# Shaping a minibinder for the NicR repressor

The target is the HTH-type transcriptional repressor NicR from Alphaproteobacteria.

Target sequence: MTTKLYMLEEQVGFIMRLAGQRHSGIFKAHALLGLTPAQFSVLIKVLELGECSQNDLGRKTAMDVATIKGVVERLRARDLVYVKPDPSDKRRALVVPIEGTKAMAQDLKDAGHQIIKETLEPLSVSESELFLTLLAKIS

Starting binder sequence: MSKDEELKKLLKKFRKAMKKFFKNKDKYPKLIRIRLEDIAFSIEMLLEHPGSFWALESLVIDISYLMRDDPEFAKKASKYKKKFEEFLR

Folding the sequences together gives this model.
């Protein structure tokens, strides 16, 4: 690679920021219940698991202890989950979706799929697979 | 002044500028009230943990949602939203 100029628009950080802005706009257009990405991620994960300790949710969503605690509290305030002591270890808190939230699980997954579809729309199927593989490698 | 101190100063200014909305939150429909409560929560989270990416992202998105639903809030919040977005890079 000879004589490559340093161009802002070719910098990975800049490109990722533009892609992130685009994804955020798509997310806002499709997210049910007006959830933020953090709230959506945690809610989808707890629906997938049926219930999960708060600390395990943090690990599974890449959120530190303070962040997952805050997100869970906002989901409780929205009446989407409740928290109960873990029967096997009362120092642990289990996060449990309420029945109304369970009934919406497929609607939430469908919204997630639509967000994915629109975000990746400019890419072919093979390009999307490669893009996600490469993005995961640098994550 | 550090980026954390700048953000904290901005958060305090925003909280003060939006005091009318927070004080009167119970007069709004449930969805708007919950949005205001989420915004207030994110402010306090960031005052304690100014490096929290998730709290800052949540704040900006919740401000955006409320701006769509309340024109008076939008008028007062728009410049703050832009400033918060600068901290997300």
């Amino acid at each position: 690679m000879t004589t490559k100029l340093y161009m802002l628009e070719e910098q990975v950080g800049f490109i990722m920021r533009l892609a992130g802005q685009r994804h955020s706009g798509i997310f806002k257009a499709h997210a049910l219940l007006g959830l933020t990405p953090a709230q959506f991620s945690v809610l989808i994960k707890v629906l997938e698991l049926g219930e999960c300790s708060q600390n395990d949710l943090g690990r599974k969503t890449a959120m530190d202890v303070a962040t997952i605690k805050g997100v869970v509290e906002r989901l409780r305030a929205r009446d989407l989950v409740y928290v109960k002591p873990d029967p096997s270890d009362k120092r642990r808190a289990l996060v449990v979706p309420i029945e109304g939230t369970k009934a919406m699980a497929q609607d939430l997954k469908d919204a997630g799929h639509q967000i994915i579809k629109e975000t990746l729309e400019p890419l072919s199927v093979s390009e999307s697979e490669l893009f996600l593989t490469l993005l995961a490698k640098i994550s | 002044m550090s980026k954390d101190e700048e953000l904290k100063k901005l958060l305090k200014k925003f909280r003060k500028a939006m005091k009318k909305f927070f004080k009167n939150k119970d007069k709004y429909p449930k969805l708007i009230r919950i949005r205001l409560e989420d915004i207030a929560f994110s402010i306090e989270m960031l005052l304690e943990h100014p490096g929290s990416f998730w709290a800052l992202e949540s704040l900006v998105i919740d401000i955006s949602y409320l701006m769509r639903d309340d024109p008076e809030f939008a008028k007062k919040a728009s410049k703050y939203k832009k400033k918060f977005e600068e901290f997300l890079r």

Every structure and binding outcome here is a computed prediction, and none has been measured in the lab.

## The binder's second and third helices

The first candidate combines Ile61Thr and Tyr65Val in the binder's third helix, and the predicted verdict is weaker binding. In the starting design, Ile61 rests against target Lys28, Thr36 and Pro37, while binder Tyr65 lies against target Lys28 and Gly34 and hydrogen-bonds to the backbone of Leu35. The variant has no reliable bound position. Both replacements are smaller, and valine has no hydroxyl, so lost packing and a lost hydrogen bond are both plausible causes. The starting design remains the best so far.

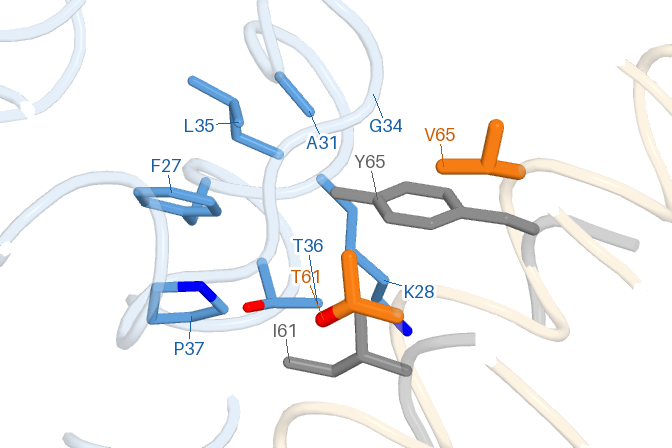
Binder mutations Ile61Thr and Tyr65Val near target Lys28, Gly34, Leu35 and Pro37, with old side chains in gray, new ones in orange and target residues in blue. Dashes in these pictures mark polar contacts in a single prediction; the description keeps to bonds found in a majority of the models.

Trp54Ser with Tyr65Met is expected to lower affinity for the target. Binder Trp54 spreads its rings across target Ala38, Met63 and Thr67, a surface that serine is too small to cover. Methionine keeps position 65 hydrophobic but lacks tyrosine's ring and hydroxyl. No convincing complex emerges, and either mutation could be responsible.

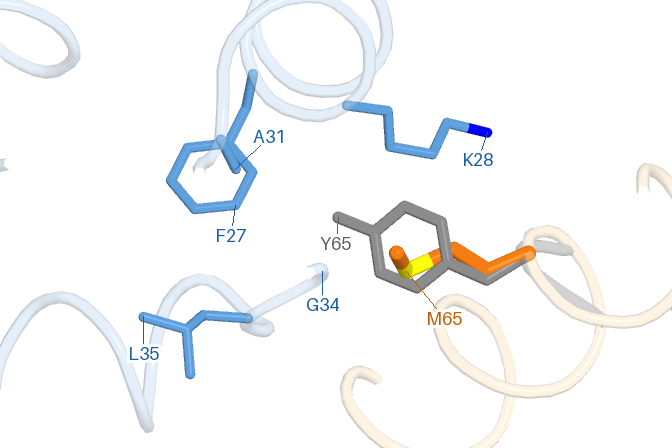
Tyr65Met, overlaid on the earlier design's pose, beside target Lys28, Gly34 and Leu35.

The next candidate changes the binder through Phe41Ile and Arg68Glu, and its predicted affinity falls. Phe41, in the second helix, lies against target Gly70 and Arg74, whereas binder Arg68, in the third, only grazes target Lys28. Glycine leaves an exposed stretch of helix that may suit a flat ring better than branched isoleucine. With two mutations and an uncertain placement, that remains an inference.

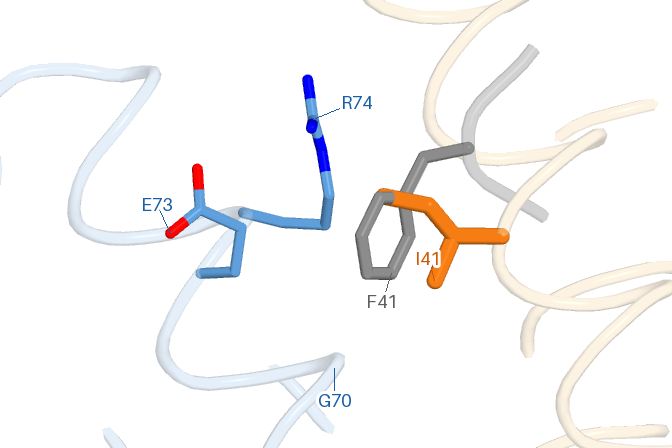
Phe41Ile beside target Gly70, Glu73 and Arg74.

In silico, Arg35Glu with Glu37His in the second helix should lower affinity. Binder Arg35 touches target Gly34 and hydrogen-bonds to its backbone, although it also sits near the like charge of target Arg78. Binder Glu37 just reaches target Arg74. The mutations could relieve that repulsion, but they remove a hydrogen-bond donor at one position and a complementary charge at the other, and the variant finds no clear binding mode.

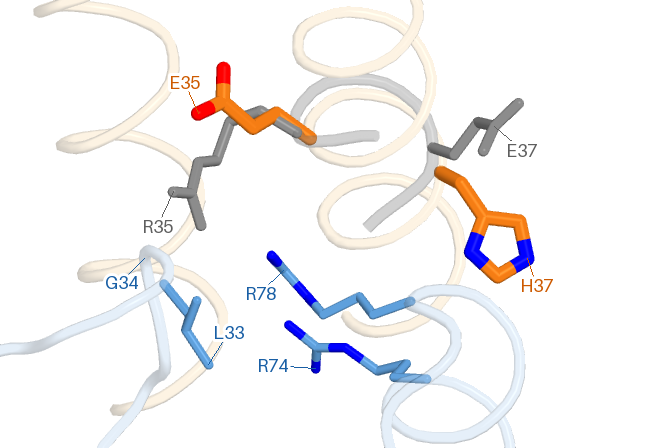
Arg35Glu and Glu37His near target Gly34, Arg74 and Arg78.

## Around target Ala66, Thr67 and the arginine pair

Next comes Ser52Tyr, in the loop between the binder's second and third helices: predicted binding worsens. The serine makes only glancing contact with target Thr67, and with tyrosine there the binder cannot be placed reliably. A large ring may crowd this edge of the interface or change the shape of the loop.

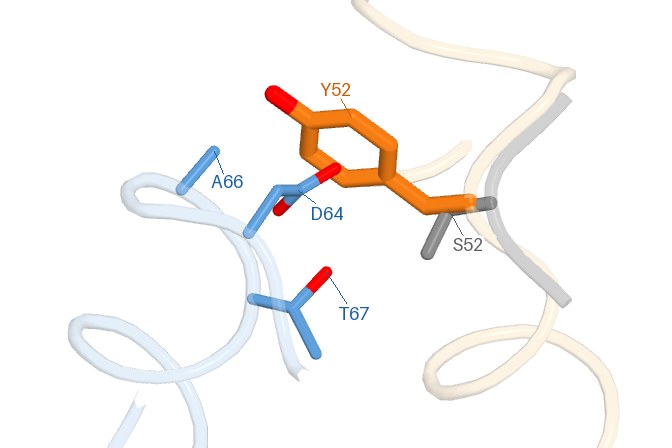
Ser52Tyr, overlaid on the earlier design's pose, near target Asp64, Ala66 and Thr67.

For Asp38Gln with Ser58Gly, the computed verdict is weaker binding. Binder Asp38 forms salt bridges from the second helix to target Arg74 and Arg78, which neutral glutamine cannot reproduce. Binder Ser58 only brushes target Thr36 and Ala38, but a glycine could loosen the third helix. Either effect might explain why the complex becomes uncertain.

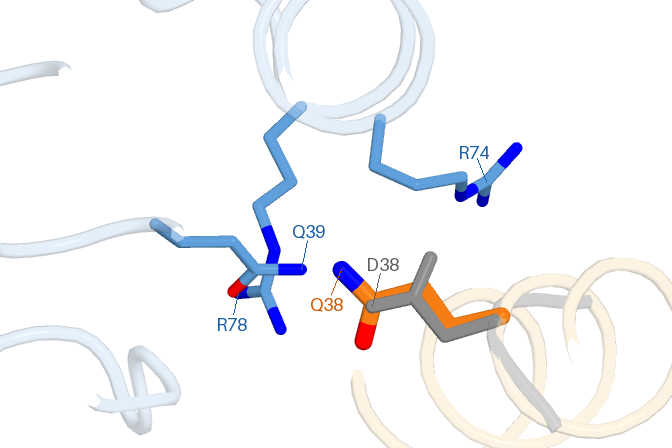
Asp38Gln, overlaid on the earlier design's pose, with target Gln39, Arg74 and Arg78.

Asp38Glu together with Met45Tyr is expected to reduce affinity. Glutamate keeps the charge that pairs with the target's arginines but carries it one carbon farther out. Further along the helix, tyrosine replaces a flexible methionine that rests on target Ala66. The variant has no dependable pose, which may reflect a poorer fit at either site.

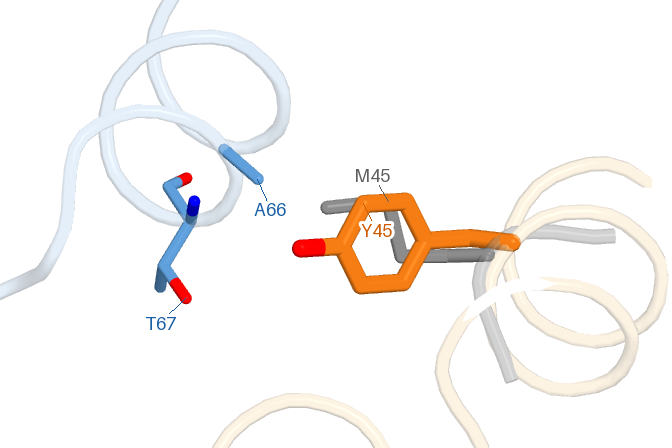
Met45Tyr, overlaid on the earlier design's pose, beside target Ala66 and Thr67.

When Met45Asn alone modifies the binder, its modelled affinity falls. A short, polar amide is probably a poor substitute for methionine against the methyl group of target Ala66, and the bound arrangement is no longer well defined.

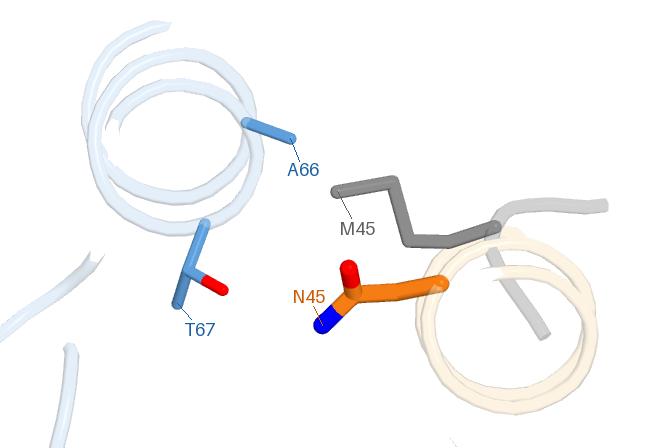
Met45Asn beside target Ala66 and Thr67.

## The surface around target Pro37 and Ala38

In the computed comparison, Ile61Lys should lower affinity. The binder's isoleucine offers a compact hydrophobic surface to target Lys28, Thr36 and Pro37. Lysine gives up that branched shape and would bring a positive charge close to the target's own lysine. Both could contribute to the absence of a credible pose.

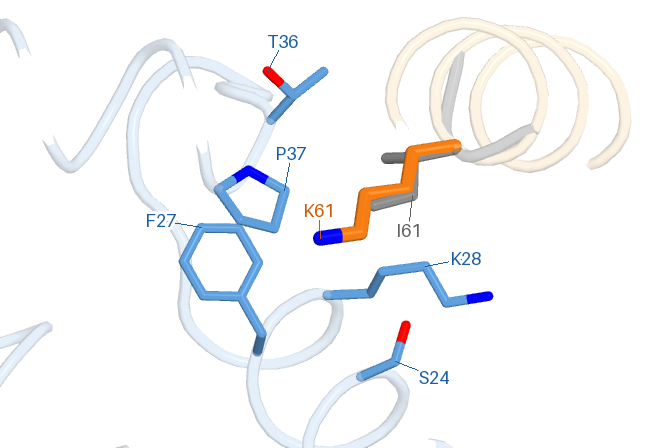
Ile61Lys, overlaid on the earlier design's pose, near target Phe27, Lys28, Thr36 and Pro37.

The following candidate pairs Trp54Tyr with Ser58Trp: predicted binding worsens. Tyrosine offers less ring surface to target Ala38, Met63 and Thr67, while tryptophan may not fit where the binder's serine skims target Thr36 and Ala38. No trustworthy complex is available to distinguish the two explanations. The starting design is still the best so far.

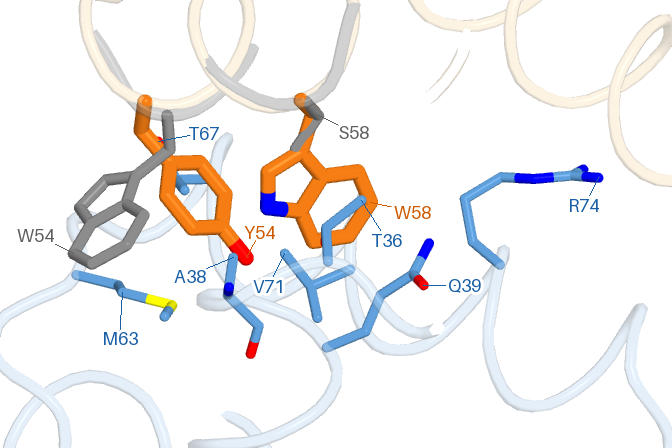
Trp54Tyr and Ser58Trp, overlaid on the earlier design's pose, near target Thr36, Ala38, Met63 and Thr67.

## The edges of the interface and the positions behind it

For Ser52Asn with Arg89Gln, the predicted verdict is improved binding. Binder Asn52 hydrogen-bonds to target Thr67, which serine hardly reached. An amide may provide the extra reach without the bulk of the tyrosine tried earlier. At the binder's C-terminus, Gln89 settles against target Arg17, which the arginine only grazed, perhaps because their charges repelled. Neither mutation is tested alone, and both carry forward in the new best design so far.

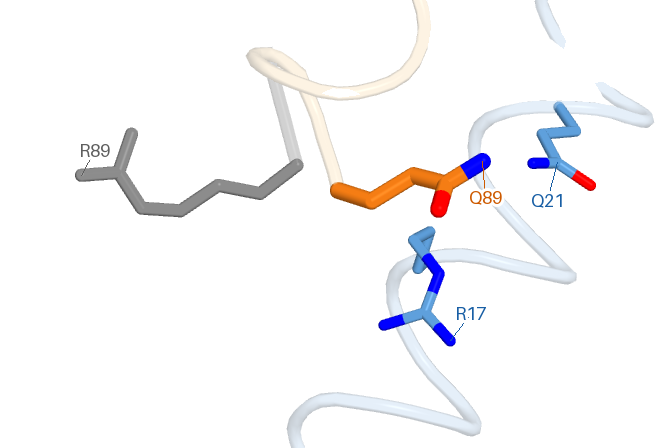
Arg89Gln beside target Arg17 and Gln21.

Leu31Ala with Leu88Met is expected to raise affinity. These positions, in the binder's second and fourth helices, make no steady contact with the target before or after mutation. Elsewhere, binder Arg35 gains packing against target Gly34. A subtle adjustment of the helices is possible, but the contacts do not really explain the result. Both mutations are kept.

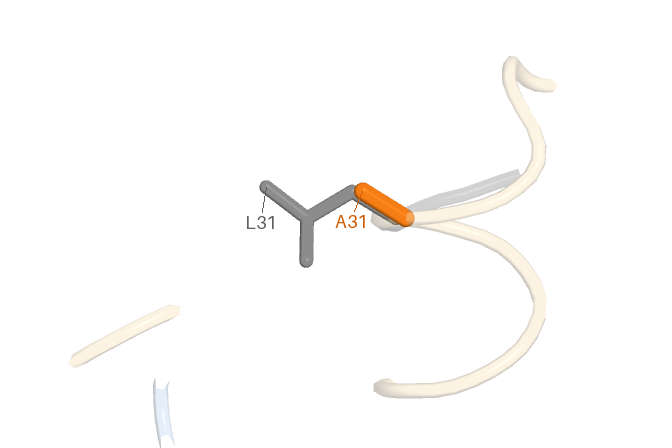
Leu31Ala in the binder, with no target residue close enough to be drawn.

## The target's Gly34 to Thr36 loop and its neighbors

Asp62Thr alters the binder's third helix, and computed affinity rises. Both side chains only brush target Thr36. The design even loses a salt bridge from binder Lys30 to target Asp79, along with packing between binder Ile61 and target Thr36, so the contacts do not account for the gain. One possibility is that a small neutral residue costs less than a charged one to shield from water. Thr62 joins the best design so far.

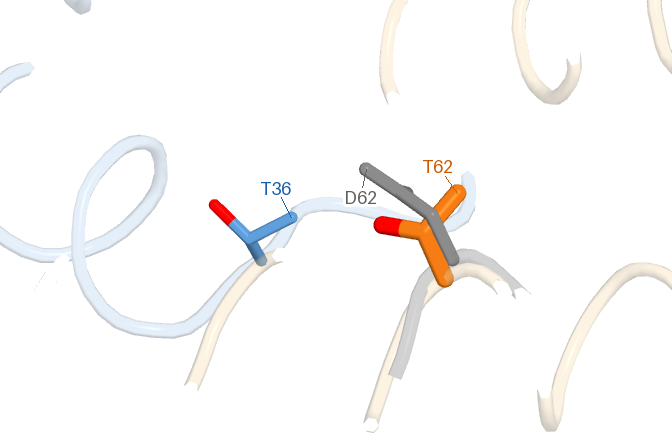
Asp62Thr beside target Thr36.

In silico, Ile61Asp should lower affinity sharply. In the best design so far, Ile61 sits against target Pro37, and with aspartate the binder has no reliable placement. Pressing a short, charged side chain against proline's nonpolar ring would likely sacrifice both packing and hydration. Since lysine also fares poorly here, the position appears to need hydrophobic surface more than either charge.

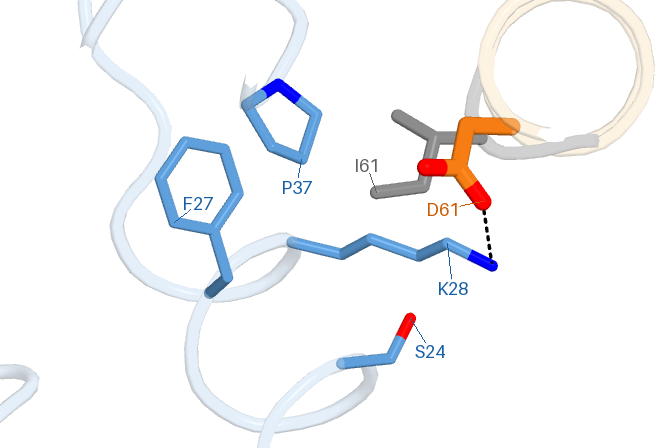
Ile61Asp near target Ser24, Phe27, Lys28 and Pro37.

Now consider Ile34Ser with Asp38Glu: predicted binding becomes far worse. Binder Ile34 leans against target Arg78, while binder Asp38 pairs with both Arg74 and Arg78 on the target. Shrinking one side chain and lengthening the other may disrupt this combination of packing and charge, and no clear complex remains. Asp38Glu has now appeared in two poorer candidates, but never alone, so its own cost is unknown.

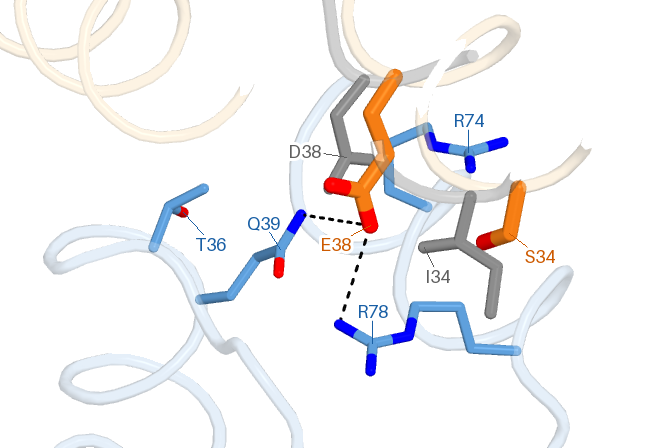
Ile34Ser and Asp38Glu near target Gln39, Arg74 and Arg78.

The modelled verdict on Thr62Tyr is weaker binding. Where threonine hardly meets target Thr36, tyrosine lies against both Thr36 and Gln39 and hydrogen-bonds to the latter. Binder Ile61 also regains contact with target Thr36, but binder Glu57 loses its packing against target Pro37. The bulky ring may make its contacts at the expense of how the rest of the helix sits. Thr62 stays.

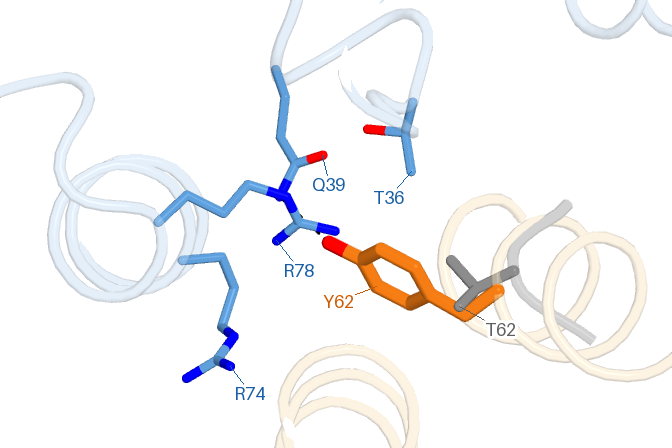
Thr62Tyr near target Thr36, Gln39, Arg74 and Arg78.

Arg35Tyr in the binder is expected to raise affinity. By this stage the arginine only skims target Gly34, whereas tyrosine rests against it. An aromatic ring suits the exposed backbone of a glycine, and removing a positive charge near target Arg78 may also help. The earlier Arg35Glu removed that charge too, but it introduced a negative one and came with a second mutation. This candidate becomes the best design so far.

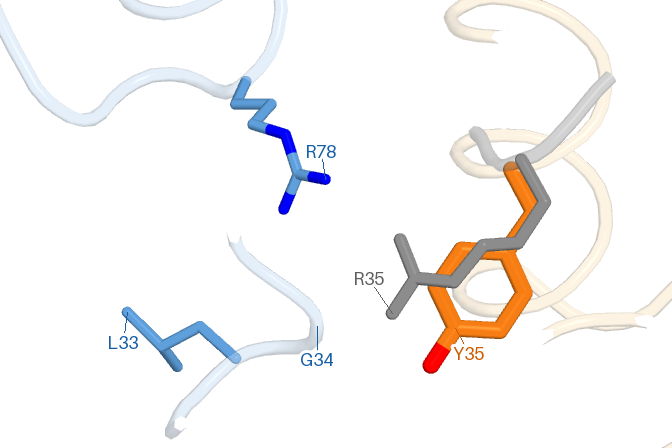
Arg35Tyr beside target Leu33, Gly34 and Arg78.

With Glu57Asn and Ile61Arg in its third helix, the binder's predicted affinity falls steeply. Both original residues lie against target Pro37, and Ile61 also meets target Lys28. Asparagine shortens the reach of position 57, while arginine would put a long, positive side chain beside the target's lysine. The variant cannot be placed with confidence. This fits the other results at position 61, although Glu57Asn may share the blame, and neither mutation is kept.

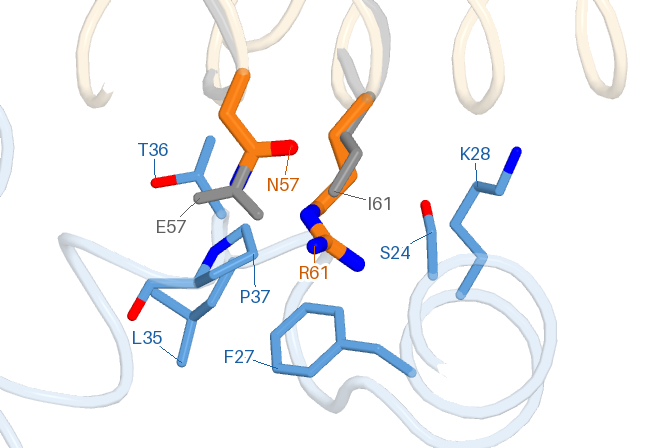
Glu57Asn and Ile61Arg, overlaid on the earlier design's pose, near target Lys28, Thr36 and Pro37.

By computation, Tyr35Thr should leave affinity about the same. Threonine gives up the ring's packing against target Gly34 and makes no steady target contact of its own. That packing therefore seems dispensable, and the gain from Arg35Tyr may owe more to replacing arginine with a neutral residue. The best design so far keeps Tyr35.

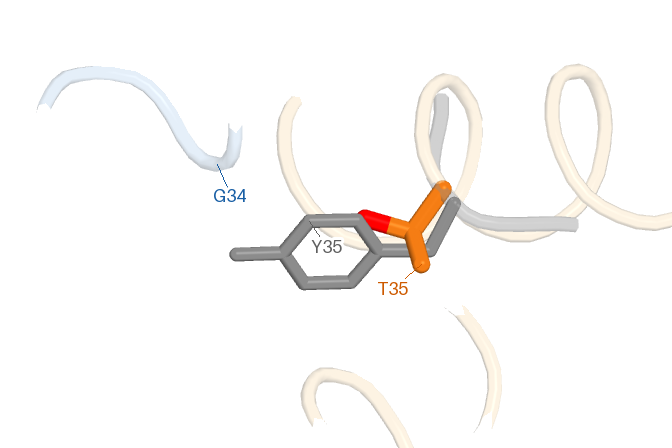
Tyr35Thr beside target Gly34.

## The whole interface

The best design overall carries Leu31Ala, Arg35Tyr, Ser52Asn, Asp62Thr, Leu88Met and Arg89Gln. It is predicted to bind far better than the starting design, and its interface is modelled with confidence.

Final binder sequence: MSKDEELKKLLKKFRKAMKKFFKNKDKYPKAIRIYLEDIAFSIEMLLEHPGNFWALESLVITISYLMRDDPEFAKKASKYKKKFEEFMQ

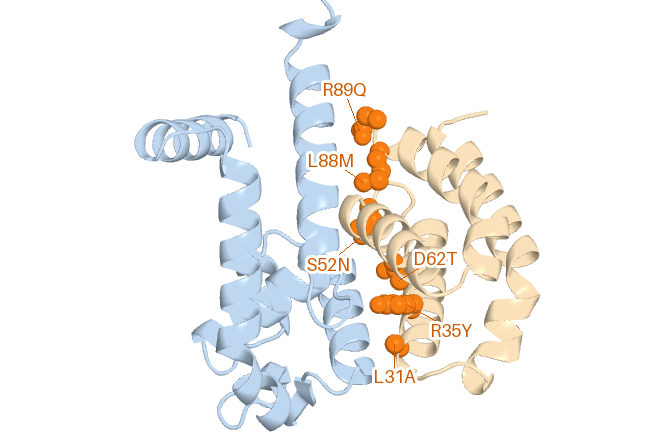
The final complex, with the target in pale blue, the binder in pale orange and the side chains that differ from the start as orange spheres.

The predictions favor a binder that presents hydrophobic and aromatic side chains from its second and third helices. The clearest case is Ile61 against target Lys28 and Pro37, where a charge of either sign weakens predicted binding. Binder Trp54 covers target Ala38, Met63 and Thr67, binder Phe41 lies over target Gly70, Glu73 and Arg74, and binder Tyr65 hydrogen-bonds to the backbone of target Leu35. These rings look worth keeping, although each is changed only alongside another mutation. Methionine is also favored over asparagine at position 45, even though it is not among the final contacts.

Opposite target Arg74 and Arg78, the favored design supplies negative charge supported by packing. Binder Asp38 bridges to both arginines, Glu37 pairs with the first, and Ile34 rests against the second. At the edges, the predictions favor the neutral amides Asn52 and Gln89 together, facing target Thr67 and Arg17. They also prefer a small neutral threonine at binder position 62 and accept either tyrosine or threonine at 35. Binder Ala31 and Met88 help as a pair without steady target contact.

The changes to avoid, by these predictions, are charges at binder position 61, bulky rings at 52 or 62, and combinations that shrink the main packing residues or disturb Asp38. Extra contacts alone are a poor guide: Thr62Tyr adds them and lowers predicted affinity, while Asp62Thr sheds some and raises it.